Shaping a nanobody against a putative Pontibacter endonuclease

Let's begin with a phenylalanine. It sits on a helix of our target, a putative endonuclease from Pontibacter, and offers a binder a flat, hydrophobic ring, with a glutamate and a tryptophan close by. Every structure and every effect on binding that we discuss comes from computer models of the complex, and none from measurement.

Here is the target: MQPNQHANHFYVYILGDQSQPQLSIGISENLLQQMAGNGSQSGQFKLVYYEHYDLEEVARVREYRIKSAAPEDHFRLVESMNPNWLDLTDTLS

And here is the starting nanobody: QLQLVESGGGLVQAGGSMRLSCAASRNILSYSMGWHRQAPGKQRELVAKIRVTSTDYADSVKGRFTISRDNTKNTVYLQMNSLKVEDTAVYYCAARAYLTGETYWGQGTQVTVSS

Modelled complex:
């Protein structure tokens, strides 16, 4: 038995709500499963940004810093790495 | 649904300046905002666009026109300097939603540059 095989995957992500032009920031240990089980399959939510971390404490600090920034900075962050606003769900597998 | 209303057009002499405004009915952070123009008998062309991180201009207006925005007023501006007769056109504000790709247009404002 291999201990802690899932403990090394902490994603800080940004979702776009396609029904309302808003961004939401979150953290997930299994972003692929989350996107498969949520509104992304219905086309409501679009994964527009994510960062992967090996340590939960690092990911949580990063999530806090992003959430504390102004909404304009969320759009700047997305455009810095995803200027075409593509749905990144397929990059997770 | 996003509504866009242009204002500021009119008559100006060549070499003069004019500022157009485009008021949006909602927050504009989620949109690439831009100005297009259409002269009589010509196709509509992009003049300038503005994103959160960048601006882009048609070659014919570089150095003379400046696009800007005020997110607190949901308004986009086009400052037009050193105007030429060939700048005469109806100017349209446009917005393209980043998340869906859908485009919204204003009704247009006439700019007439006289010699």
């Amino acid at each position: 038995m291999q201990p802690n095989q899932h403990a090394n995957h902490f994603y800080v992500y940004i979702l776009g709500d396609q029904s309302q032009p808003q961004l939401s920031i979150g953290i997930s240990e299994n972003l692929l499963q989350q996107m498969a089980g949520n509104g992304s399959q219905s086309g409501q939510f679009k994964l527009v940004y994510y960062e992967h971390y090996d340590l939960e404490e690092v990911a949580r600090v990063r999530e806090y810093r992003i959430k504390s920034a102004a909404p304009e900075d969320h759009f700047r962050l997305v455009e810095s790495m995803n200027p075409n606003w593509l749905d990144l769900t397929d990059t997770l597998s | 649904q996003l509504q866009l209303v242009e204002s500021g057009g009119g008559l100006v002499q060549a070499g003069g300046s004019m500022r157009l405004s485009c008021a949006a009915s909602r927050n504009i952070l989620s949109y690439s905002m831009g100005w297009h123009r259409q002269a009589p008998g010509k196709q509509r062309e992009l003049v300038a666009k503005i994103r959160v991180t960048s601006t882009d201009y048609a070659d014919s207006v570089k150095g003379r026109f400046t696009i800007s925005r005020d997110n607190t007023k949901n308004t986009v501006y086009l400052q037009m300097n050193s105007l030429k007769v060939e700048d005469t056109a109806v100017y349209y504000c446009a917005a393209r939603a980043y998340l869906t790709g859908e485009t919204y247009w204003g009704q247009g404002t006439q700019v007439t540059v006289s010699s």

We number residues sequentially along each chain, without an antibody numbering scheme. That phenylalanine is the target's Phe75, and all three binding loops of the nanobody reach it: CDR1 with Leu29 and Ser30, CDR2 with Val52, and CDR3 with Tyr98. Each trial mutates the nanobody, starting from the best design so far.

We start in CDR3 with T100I, where the threonine only grazes the target's Gln18. The mutation is predicted to destabilize the complex, so threonine stays. Isoleucine rests against Gln18, while the binder's Ser30 loses its hydrogen bond to the backbone of target Pro21. Perhaps extra hydrocarbon gains little beside a polar glutamine.

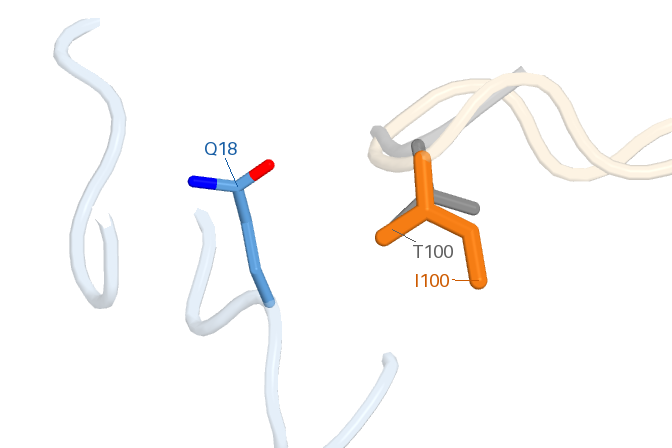
T100I beside target Gln18, with the old side chain in gray, the new one in orange and target residues in blue. Only one of the repeated predictions is pictured each time, with dashes for its possible hydrogen bonds; the text goes by what most predictions agree on, which may be fewer bonds.

Next comes Y98S. This tyrosine lies against the target's Phe75 and Trp85 and hydrogen-bonds to its Glu79. Serine is predicted to destabilize the complex greatly. The model finds no reliable placement for the nanobody, possibly because serine is too short to reach any of those partners.

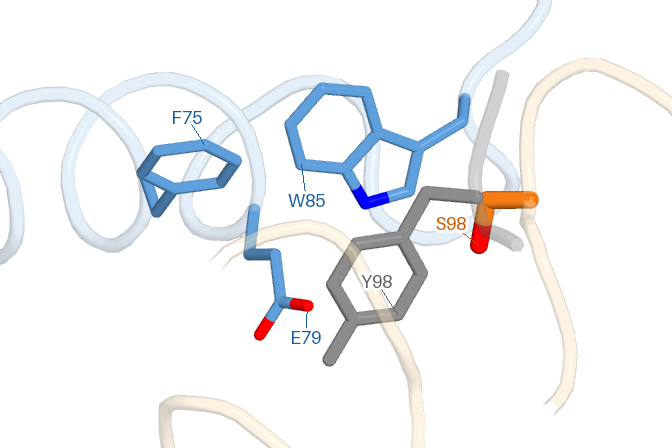
Y98S, laid onto the earlier pose, with target Phe75, Glu79 and Trp85.

V52Y/L99K changes two loops. Val52 touches the target's Phe75 and Arg76, with a backbone hydrogen bond to the latter. Leu99, in CDR3, touches target Gly16, Pro21 and Trp85, and its backbone bonds to Lys46. The prediction is a large destabilization. The nanobody adopts another pose, with Tyr52 against target Tyr50, Met81, Leu88 and Thr91, and Lys99 against target Asp90. The original site may reject the bulk, the charge or both.

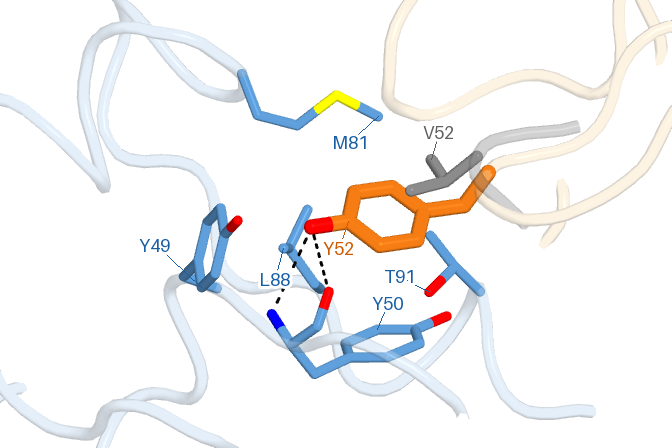
V52Y, with the old binder laid onto the new pose, near target Tyr49, Tyr50, Met81, Leu88 and Thr91.

Now take L29W/R51H. Leu29 leans on the target's Pro71, Glu72 and Phe75, while Arg51, in CDR2, forms a salt bridge with target Glu79 and a hydrogen bond to the Pro83 backbone. Together the mutations are predicted to destabilize the complex severely. No trustworthy pose emerges, and we cannot separate the larger ring at 29 from the shorter reach at 51.

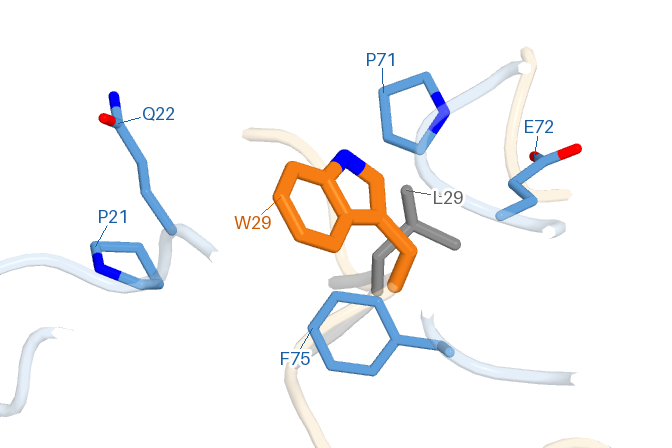
L29W with target Pro21, Gln22, Pro71, Glu72 and Phe75.

V52K/L99Y returns to the valine on target Phe75 and Arg76 and the leucine on target Gly16, Pro21 and Trp85. This pair is predicted to be strongly destabilizing. The pose becomes uncertain, plausibly because two aliphatic contacts are disturbed at once.

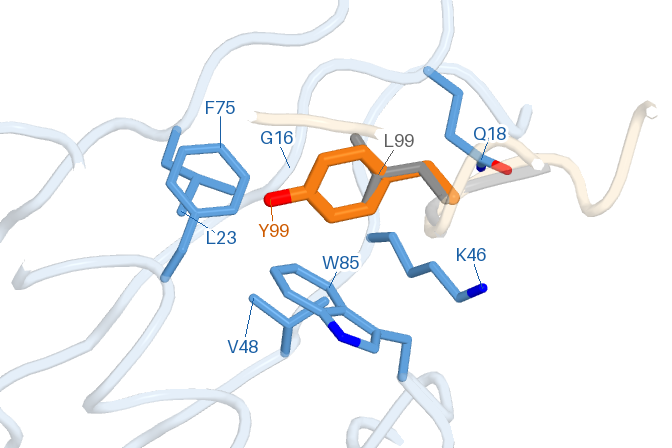
L99Y, laid onto the earlier pose, among target residues including Gly16, Lys46, Phe75 and Trp85.

With V52G, we remove the side chain that meets the target's Phe75 and Arg76. A large predicted destabilization follows, with no dependable pose. Glycine probably both gives up that packing and loosens CDR2.

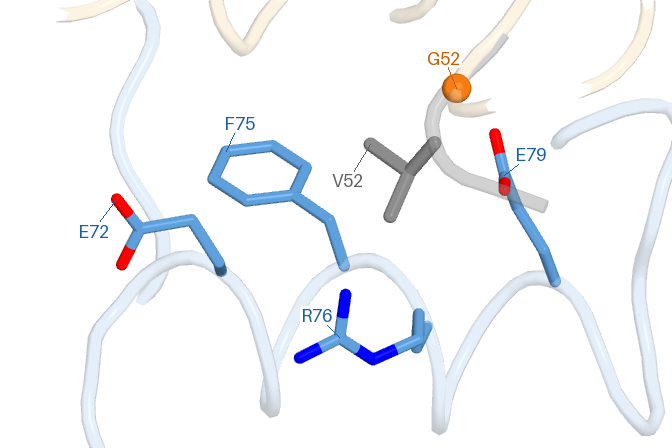
V52G with target Glu72, Phe75, Arg76 and Glu79.

Y98N revisits the tyrosine that contacts target Phe75, Glu79 and Trp85. Predicted stability is essentially unchanged, and we keep tyrosine. Asparagine touches only Trp85, and the binder's Ser30 loses its hydrogen bond. So the ring appears dispensable here, although the contacts do not fully explain why asparagine is tolerated and serine is not.

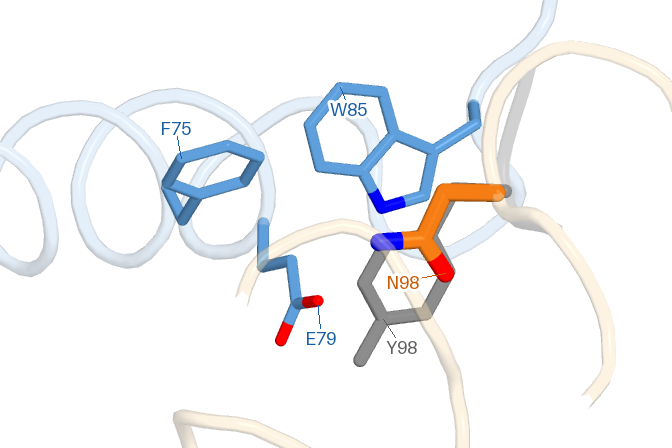
Y98N with target Phe75, Glu79 and Trp85.

Now we see L99Y alone, replacing the leucine among the target's Gly16, Pro21 and Trp85. It is predicted to destabilize the complex greatly, even with Val52 intact. The model cannot settle on a pose, which suggests that a long, polar-tipped ring fits this spot poorly.

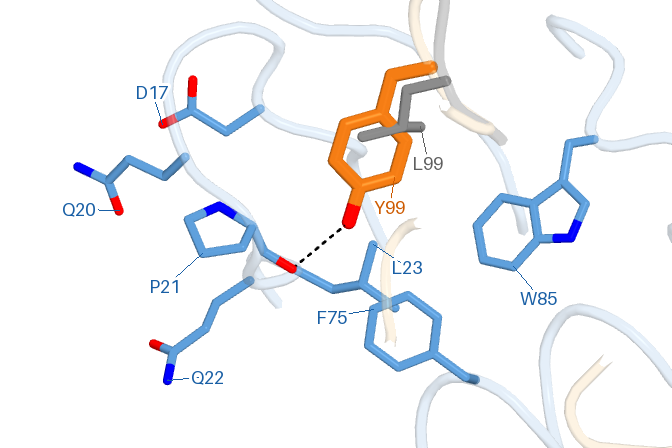
L99Y among target residues including Pro21, Leu23, Phe75 and Trp85.

L29K puts a charge where leucine meets the target's Pro71, Glu72 and Phe75. The modelled complex is sharply destabilized and has no reliable arrangement. Lysine could in principle pair with Glu72, but hydrophobic contact with the two rings seems to matter more.

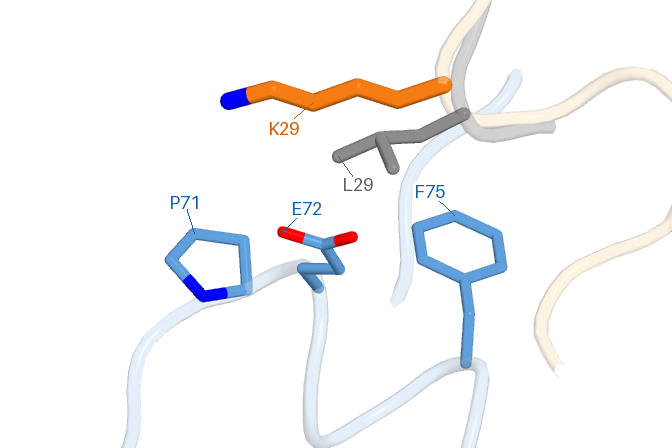
L29K with target Pro71, Glu72 and Phe75.

L99I moves a methyl branch in the side chain touching target Gly16, Pro21 and Trp85. This is predicted to stabilize the complex, and it becomes the best design so far. Isoleucine keeps those contacts and the backbone bond to target Lys46, and adds Gln18, Gln22 and Leu23. The snugger fit apparently outweighs a lost hydrogen bond between binder Tyr98 and target Glu79.

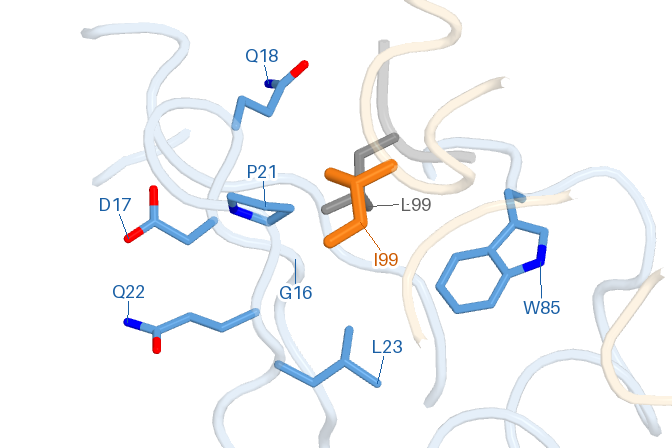
L99I among target residues including Gly16, Gln18, Pro21, Gln22, Leu23 and Trp85.

On that design we try R51K/S54L, both in CDR2. Arg51 holds the target's Glu79 and the Pro83 backbone, while Ser54 has no lasting contact. The pair is predicted to stabilize the complex, and both mutations carry forward. Lys51 gives up the salt bridge, keeps the Pro83 bond and adds one to target Asn84. Leu54 lies against Glu79, which gains hydrogen bonds from the backbones of binder Val52 and Thr53. Elsewhere, Ser30 loses its bond to target Pro21, and Ile99 its contact with target Leu23. CDR2 may now sit better around Glu79, but we cannot credit either mutation alone.

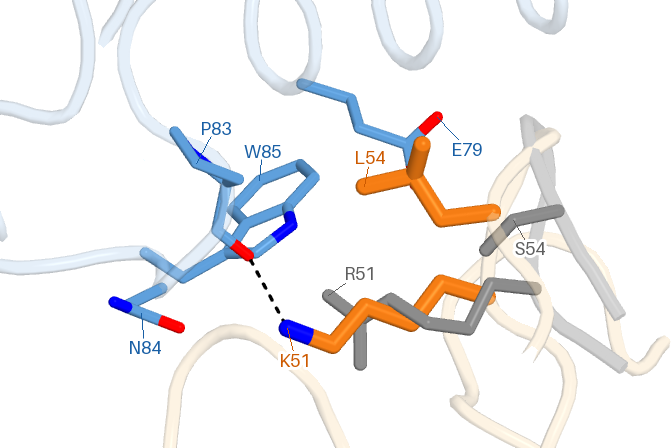
R51K/S54L with target Glu79, Pro83, Asn84 and Trp85.

V52Q alters a valine that now touches the target's Phe75, Arg76 and Glu79. Glutamine is predicted to be heavily destabilizing, and no clear pose remains. A longer, polar side chain probably cannot reproduce valine's compact fit against the helix.

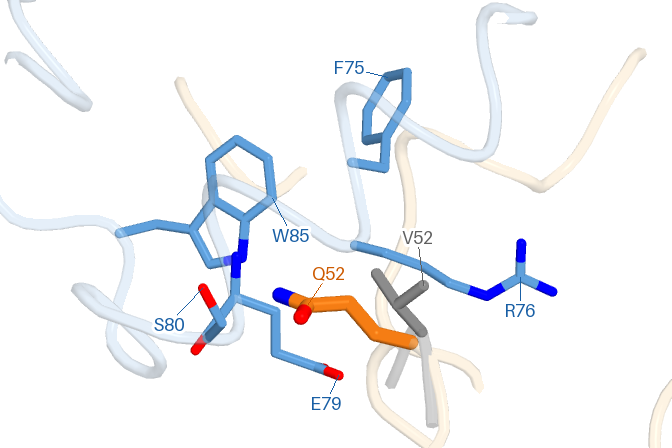
V52Q, laid onto the earlier pose, with target Phe75, Arg76, Glu79, Ser80 and Trp85.

V52G/T53I changes that same valine and its neighbor, a threonine that touches target Arg76 and bonds to Glu79 through both backbone and side chain. We get a large predicted destabilization and no convincing pose. Isoleucine lacks the bonding hydroxyl, but V52G was very damaging alone in an earlier design and may be explanation enough.

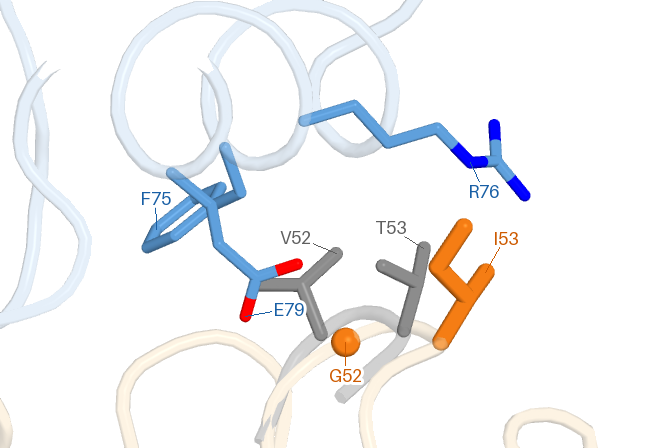
V52G/T53I, laid onto the earlier pose, with target Phe75, Arg76 and Glu79.

I99F replaces the isoleucine that now contacts the target's Gly16, Gln18 and Lys46. It is predicted to destabilize the complex. Phenylalanine touches a broad patch of target Gly16, Gln18, Pro21, Gln22, Leu23, Phe75 and Trp85, but the backbone bond to Lys46 passes from binder position 99 to Tyr98. The ring may displace the loop, so wider contact need not mean a better fit.

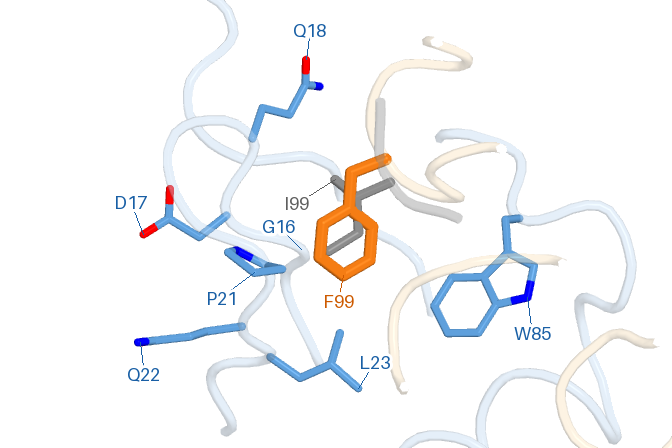
I99F among target residues including Gly16, Gln18, Pro21, Leu23 and Trp85.

Over in CDR1, S30W replaces a serine resting on the target's Pro21 and Phe75. Tryptophan is predicted to stabilize the complex, and we keep it. It retains both contacts and reaches target Gln22 and Leu23, while the backbone of binder Tyr98 gains a bond to target Lys46. The broad indole likely covers hydrophobic surface that serine left open.

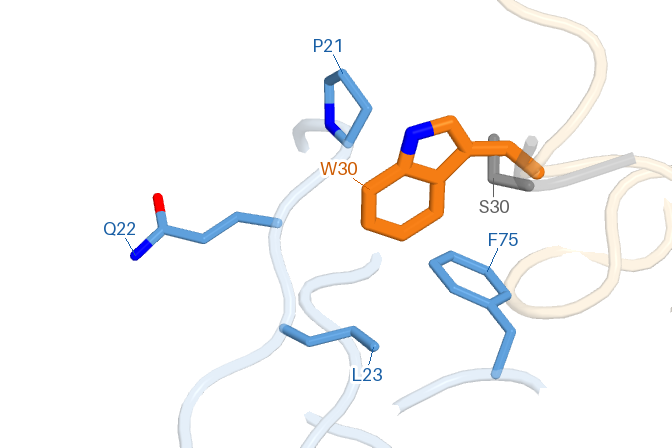
S30W with target Pro21, Gln22, Leu23 and Phe75.

W30L then swaps out the ring spanning target Pro21, Gln22, Leu23 and Phe75. The predicted effect is destabilizing. Leucine touches target Gln18, Phe75 and Trp85 and makes a backbone bond to Gln18, which binder Ala97 and Ile99 also engage. Meanwhile Leu29 leaves target Pro71 and Glu72, and Tyr98 leaves Phe75. The nanobody seems to slide toward Gln18 at the expense of the helix.

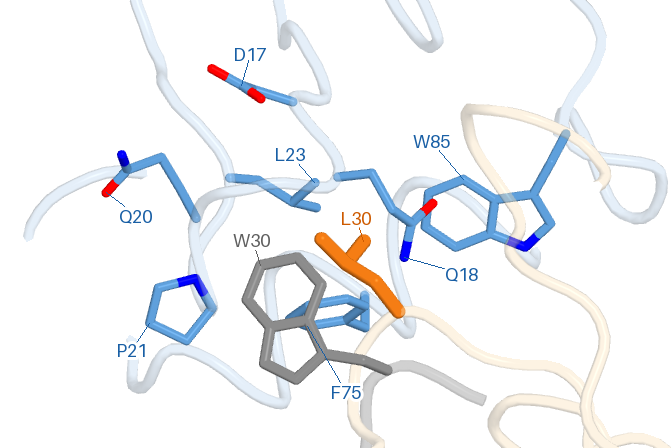
W30L among target residues including Gln18, Pro21, Leu23, Phe75 and Trp85.

Y98N/I99T changes the tyrosine on target Phe75 and Trp85 and the isoleucine on target Gly16, Gln18, Lys46 and Trp85. It is predicted to destabilize the complex greatly, leaving the pose unresolved. Since Y98N was tolerated earlier, we might suspect the smaller, polar threonine or the combined loss of hydrophobic surface, but this trial cannot distinguish them.

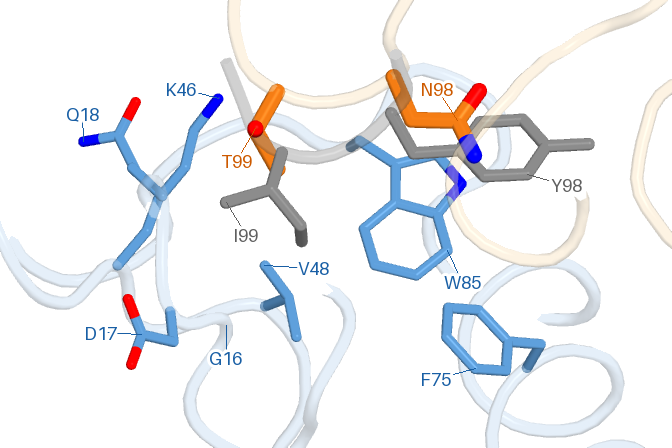
Y98N/I99T among target residues including Gly16, Gln18, Lys46, Phe75 and Trp85.

The best design overall therefore carries S30W/R51K/S54L/L99I. Its complex is predicted to be far more stable than the starting one, and its interface is modelled with confidence.

Here is its sequence: QLQLVESGGGLVQAGGSMRLSCAASRNILWYSMGWHRQAPGKQRELVAKIKVTLTDYADSVKGRFTISRDNTKNTVYLQMNSLKVEDTAVYYCAARAYITGETYWGQGTQVTVSS

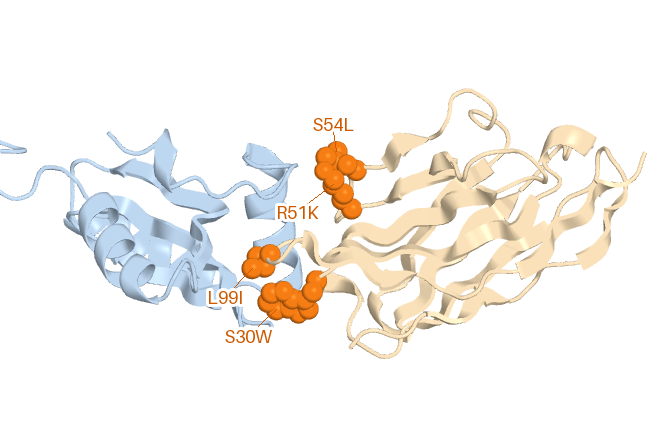
The whole final complex, with the target in pale blue, the binder in pale orange and the side chains changed from the start as orange spheres.

So what does this target want? The predictions favor hydrophobic side chains gathered around its Phe75: leucine at binder position 29, a broad tryptophan at 30 and a compact valine at 52. Tyrosine at 98 joins them, though asparagine does about as well in the starting design. At 99 they favor isoleucine, fitted beside the target's Gly16 and Trp85 with its backbone bonded to Lys46. In CDR2 they favor Lys51 and Leu54 as a pair, with the lysine bonding to target Pro83 and Asn84, and binder Val52 and Thr53 bonding to target Glu79.

The predictions argue against lysine at 29, shrinking the tryptophan at 30, glycine or glutamine at 52, serine at 98, aromatic rings at 99 and isoleucine at 100. In these models, added bulk pays at position 30, while 52 and 99 do best with compact, branched, nonpolar side chains.